Designing a nanobody against PHLDB1

An aspartate sits amid methionine, isoleucine and valine on a helix of the target, human Pleckstrin homology-like domain family B member 1 (PHLDB1). What should a nanobody offer such a mix of charged and oily residues? Every structure and every change in binding described here is computed, not measured.

Target sequence: SKVCRGYLVKMGGKIKSWKKRWFVFDRLKRTLSYYVDKHETKLKGVIYFQAIEEVYYDHLRSAAKKRFFRFTMVTESPNPALTFCVKTHDRLYYMVAPSAEAMRIWMDVIVTGAE

Starting nanobody: EVQLVESGGGLVQPGGSLRLSCAASGFTFDDYYMSWVRQAPGKGLEWIGRIYSGGSTSYNPSLKSLVTISRDNSKNTLYLQMNSLRAEDTATYYCARELYFKRYDSSGKTTYYMDVWGQGTTVTVSS

Co-folded model of the target and the binder:
Amino acid sequence: SKVCRGYLVKMGGKIKSWKKRWFVFDRLKRTLSYYVDKHETKLKGVIYFQAIEEVYYDHLRSAAKKRFFRFTMVTESPNPALTFCVKTHDRLYYMVAPSAEAMRIWMDVIVTGAE
Amino acid sequence: EVQLVESGGGLVQPGGSLRLSCAASGFTFDDYYMSWVRQAPGKGLEWIGRIYSGGSTSYNPSLKSLVTISRDNSKNTLYLQMNSLRAEDTATYYCARELYFKRYDSSGKTTYYMDVWGQGTTVTVSS
């Protein structure tokens, strides 16, 4: 699809707490933007497709890393089974979806957009 | 134990159709990207296409008009529908489980890794 909109819960950048944000994926603009709410009047951030380095499910990556190094407790997702991650040059974004189906849809659009 | 088992191969006449199946077990099938790859006798591996965990697909441009990849997550099964088959489509067809998107080089090209493969099923297209 060309546009995908919805709420996701994400880890904040400066203040490390889980925040609900309205995400807008736009294939034509090649951006993944997020706003305070669905009215899209206050932009909180933009992830450009070309800046995306990795996209993965949290629970699949966390199991692979367990042997060699610990993740910090502050970044541990409250629901790893519904969490996916987007890594850019500057930051690792953790997003929690409202359902497994929503999570897979978001993963599909982001991965195919960033390719 | 993680397993992928292909089936549905056999002999088919030119112009015919086949549907191949890949039965998955031992992992959370729904969360993985899956690919089909083929190898014609005496040739290298040729990527056919991928289906993402949410059901989107990407295809090898040279094969896009001939193939359709689908999945049924309730049955842990991946499918490859092939139509209008030609002699050059004779090959062993493999399904493979893929690790996620990662961008490795300065050109920005995307790579995926296939970490588990099936044993393959053979399709022969002949009169």

Residues are numbered sequentially along each chain, not by an antibody scheme, and belong to the nanobody unless marked as the target's. Each trial mutates the reference, the best design so far.

The starting design has no reliably modelled position on the target, so its residues have no known partners. What happens with S56R+Y104T, in the binding loops CDR2 and CDR3? The pair comes out behind in the prediction and is dropped. Its placement is still uncertain, leaving no contacts to explain why.

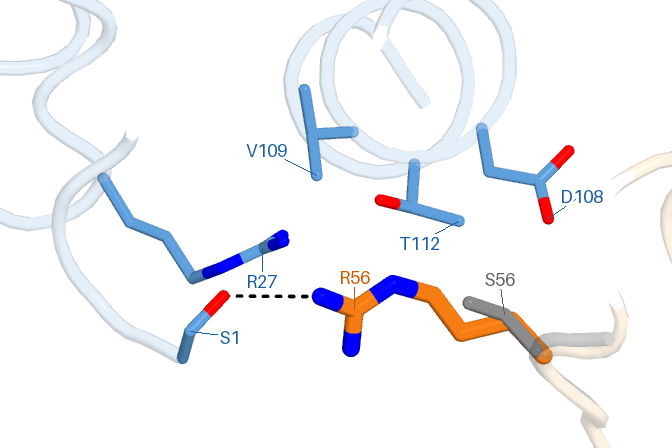
S56R is shown near target R27, D108 and T112, with the old side chain gray, the new one orange and target residues blue. Only one of the repeated predictions is pictured each time, with dashes for its possible hydrogen bonds; the discussion ignores those that don't recur across predictions.

What about Y104T+D105S+S106P, three neighbors in CDR3 with no defined contacts? This variant ranks about level with the reference and finds no settled position either. The starting design stays.

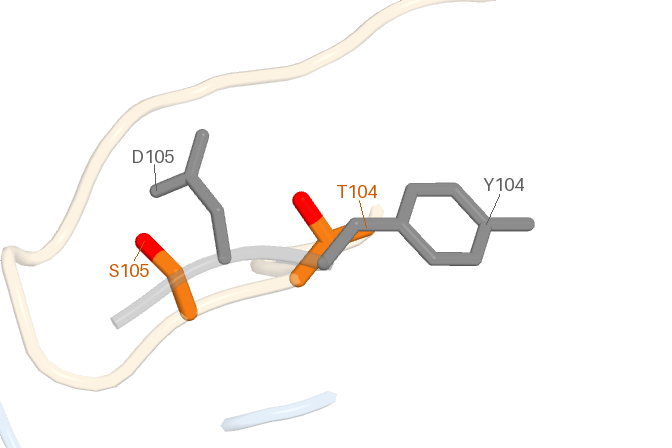
Y104T and D105S are shown, with no target residue close enough to draw.

How does D31L+Y33W+L99I+Y100K+K102I fare, changing CDR1 and CDR3 of the still unplaced nanobody? It ranks slightly higher and becomes the reference, now with a defined interface. In CDR1, W33 lies against target V55, Y57, M107 and V111 and hydrogen-bonds to the helix aspartate, target D108, while L31 rests on target M103 and R104. In CDR3, I99 pairs backbones with target Y57, K100 forms a salt bridge with target E54, and I102 touches that same glutamate. Tryptophan plausibly suits this spot because its broad ring spans strand and helix while offering a hydrogen bond, but the five mutations share the credit.

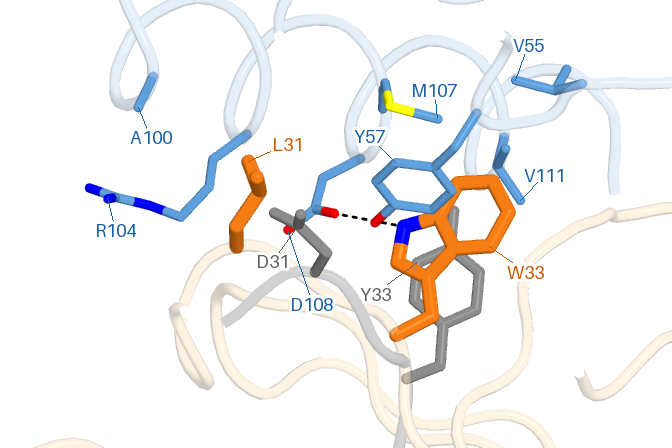
Y33W and D31L are shown with target V55, Y57, R104, M107, D108 and V111.

Y52 touches target D108, V111 and T112 and hydrogen-bonds to target E115, which S58 grazes. F101 pairs backbones with target V55 and nestles among target V55, V111, A114 and E115. What does Y52H+S58N+F101L do? It is predicted to bind worse and is discarded. The nanobody can no longer be placed reliably, perhaps because two smaller side chains cover the helix less well, though no single mutation can be blamed.

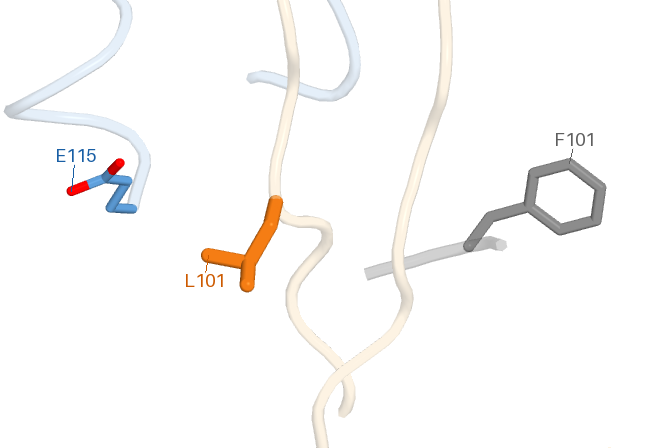
F101L is shown near target E115, with the old binder laid onto the new pose.

In CDR3, E98 only brushes target Y57, and Y104, D105 and S107 have no lasting contact. Does E98D+Y104N+D105P+S107T matter? It is predicted to bind far more tightly, and all four mutations carry forward. The new residues themselves explain little: D98 still brushes target Y57, and P105 just reaches target E53. Elsewhere, D30 now meets target R104 and Y112 meets target V111 and E115, while I102 leaves target E54. A better loop shape, possibly stiffened by proline, is a reasonable guess.

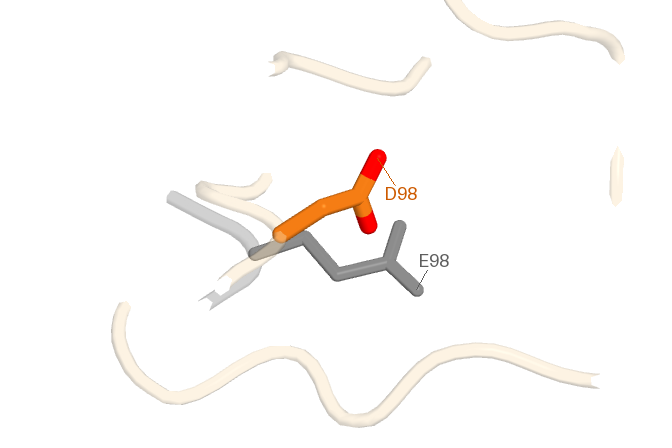
E98D is shown, with no target residue near enough to draw.

L31 touches target M103 and makes a backbone hydrogen bond to target Y57, as G54 does to target D108. Where does L31D+G54Y land? About even, so the reference stands. D31 forms a salt bridge with target R104 and Y54 leans on target R104 and I105, but W33 loses target Y57 and S53 loses a hydrogen bond to target D108. Gains and losses may cancel.

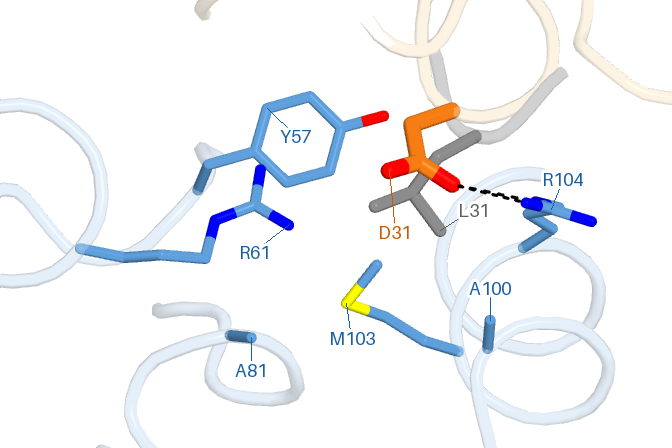
L31D is shown with target Y57, A100, M103 and R104.

With G54 bonded to target D108 through its backbone and K109 lacking a steady partner, what comes of G54R+K109E? The prediction hardly moves, and neither mutation is kept. R54 retains the bond and lies along target R104 and I105, while Y112 slips off target E115. The extra packing apparently brings no net benefit in this pairing.

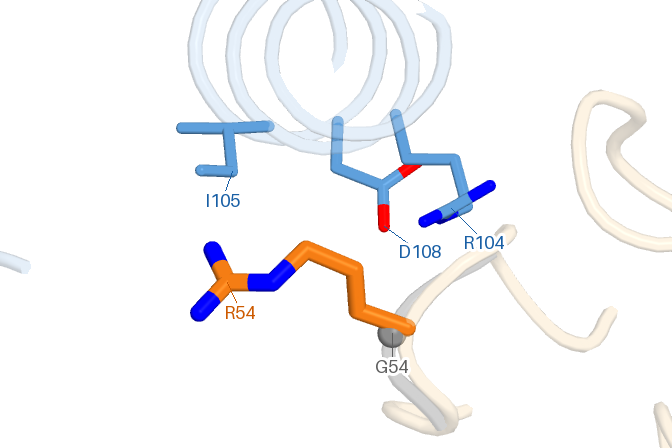
G54R is shown with target R104, I105 and D108.

F101 now contacts target E54, V55, V111, A114 and E115, still pairing backbones with target V55. What is the effect of F101P alone? It scores far below the reference and is rejected, with no dependable placement left. Proline lacks both the aromatic ring and the backbone NH, so it probably disrupts packing and strand pairing together.

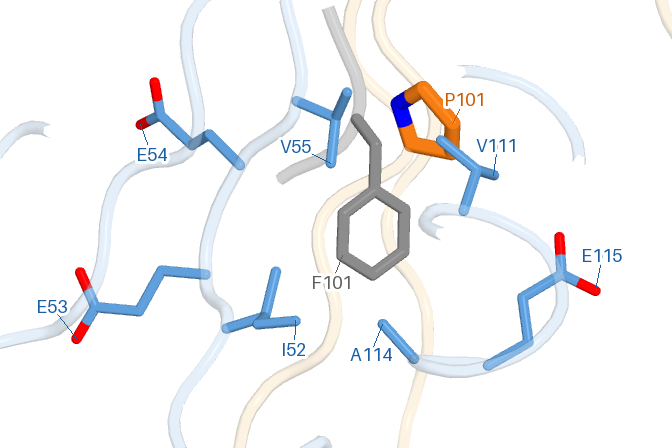
F101P is shown with target E54, V55, V111, A114 and E115.

S53 touches target R104, both S53 and G54 hydrogen-bond to target D108, and S56 and K109 have no regular partners. How does S53T+G54R+S56K+K109E compare? It ranks about the same and is set aside. T53 adds a hydrogen bond to the backbone of target R104, and R54 packs along the helix. K56 reaches target T112 but sits near the like charge of target R27, while Y52 and Y112 lose some packing, which may offset the additions.

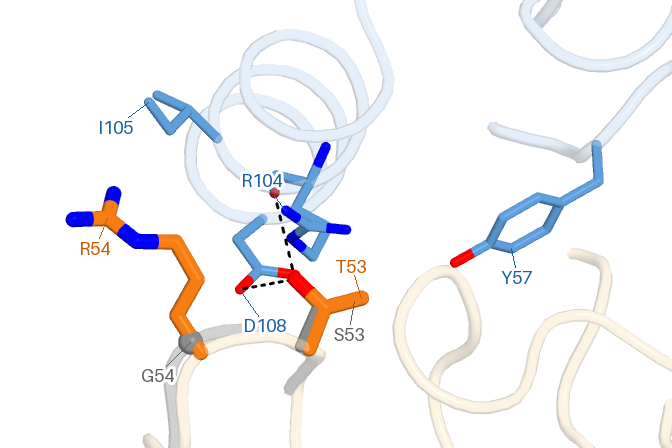
S53T and G54R are shown with target Y57, R104, I105 and D108.

Starting from those same contacts at S53 and G54, what about S53T+G54R+S106K, where S106 has no steady partner? This combination is predicted to bind better and becomes the reference. T53 hydrogen-bonds to target R104 and D108, and R54 now forms a salt bridge with that aspartate. A closer polar fit may help, but both mutations were also in the previous, neutral trial, so K106 could matter despite making no lasting contact.

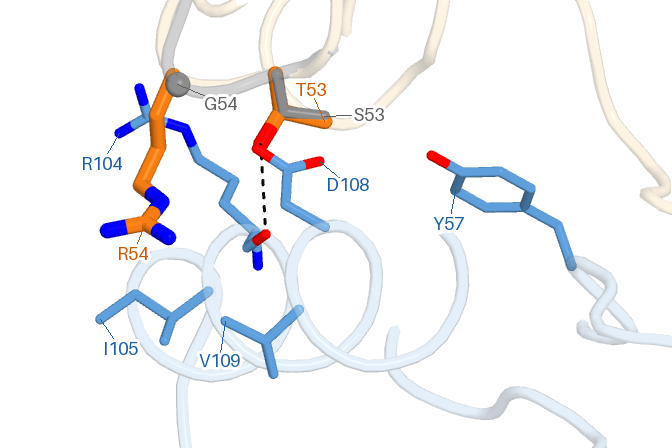
S53T and G54R are shown with target Y57, R104, I105, D108 and V109.

S56 and K109 still have no consistent contact with the target. Does S56K+K109E shift the new reference? Predicted binding is essentially unchanged, and the pair is left out. K56 merely grazes target T112 and E109 stays unengaged, suggesting that both are peripheral.

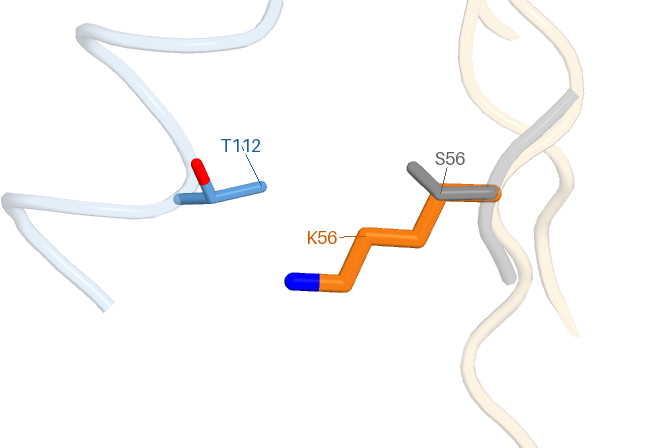
S56K is shown with target T112.

F101 remains between the target's strand and helix, its backbone paired with target V55. What happens with F101M? It scores about level, and phenylalanine stays. M101 preserves the pairing and touches target V55, V111 and A114, while I99, R103 and T110 pick up contacts. An aromatic ring therefore seems optional if a long hydrophobic side chain fills the space and the backbone bond survives.

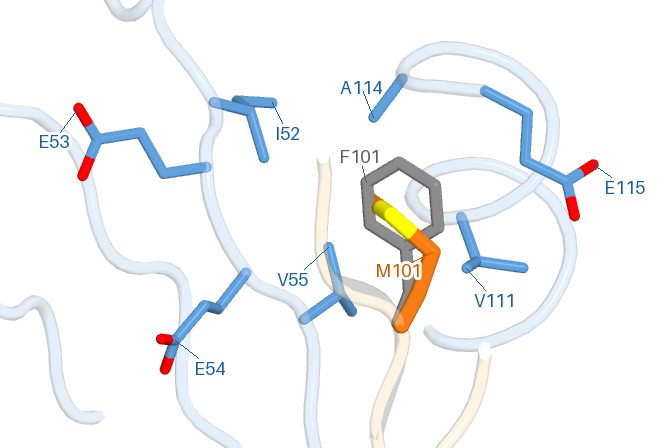
F101M is shown with target E54, V55, V111, A114 and E115.

T53 hydrogen-bonds to target R104 and D108, whereas K106 has no stable contact. What follows from reverting both with T53S+K106S? The variant comes out slightly behind in the prediction, so T53 and K106 remain. S53 still bonds to target D108 but loses threonine's packing there and its hydrogen bonds to target R104. That could explain the small drop, although the two reversions are not separated.

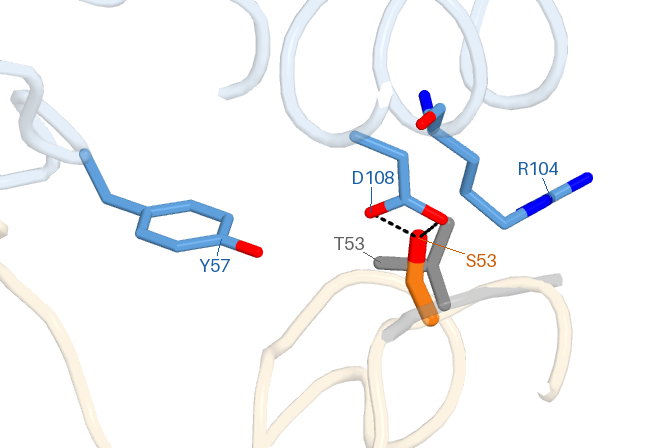
T53S is shown with target Y57, R104 and D108.

Y52 rests on target V111 and T112 and hydrogen-bonds to target E115. How does Y52R rank? About equal to the reference, which keeps its tyrosine. R52 touches target D108 and T112 without forming a salt bridge, R103 gains contact with target Q50, and F101 loses target E54. This looks like an exchange of comparable contacts.

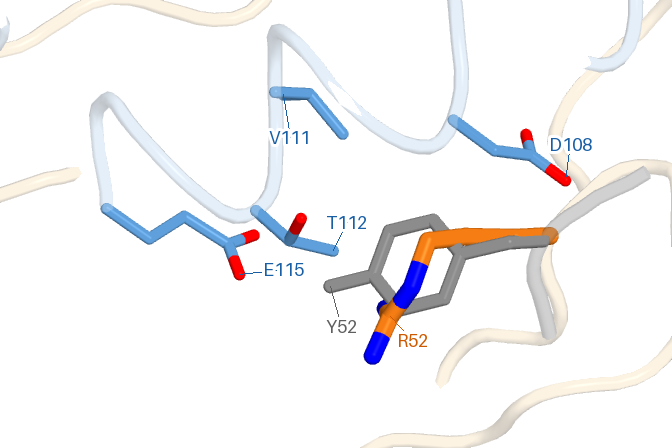
Y52R is shown with target D108, V111, T112 and E115.

The best design overall is the reference established by S53T+G54R+S106K, which ranks far above the start and has a confidently predicted interface. It also carries D31L+Y33W+L99I+Y100K+K102I and E98D+Y104N+D105P+S107T.

Final nanobody: EVQLVESGGGLVQPGGSLRLSCAASGFTFDLYWMSWVRQAPGKGLEWIGRIYTRGSTSYNPSLKSLVTISRDNSKNTLYLQMNSLRAEDTATYYCARDIKFIRNPKTGKTTYYMDVWGQGTTVTVSS

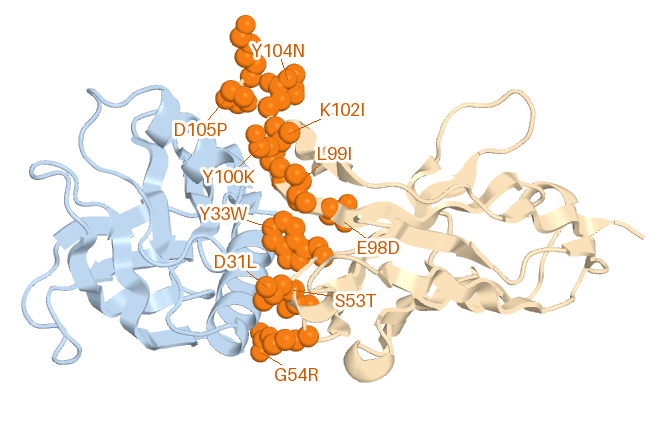
The final complex is shown with the target pale blue, the binder pale orange and side chains that differ from the start as orange spheres.

The predictions favor a binder that covers the hydrophobic surface between the target's strand and helix while pairing with the strand's backbone. Tryptophan at 33 and phenylalanine or methionine at 101 provide the cover around target V55 and V111, and positions 99 and 101 pair with target Y57 and V55. Polar partners surround this core: W33, T53 and R54 for target D108, K100 for target E54, and R50, Y52 and Y112 for target E115. Most of these are supported by modelled contacts and grouped mutations rather than isolated tests.

Position 52 accepts tyrosine or arginine, and position 31 accepts leucine or, alongside Y54, aspartate. The predictions also favor D98, N104, P105 and T107 as a group, although they scarcely meet the target. They argue against proline at 101 and against the combination that shrinks the side chains at 52 and 101, since each leaves the nanobody without a clear place on the target.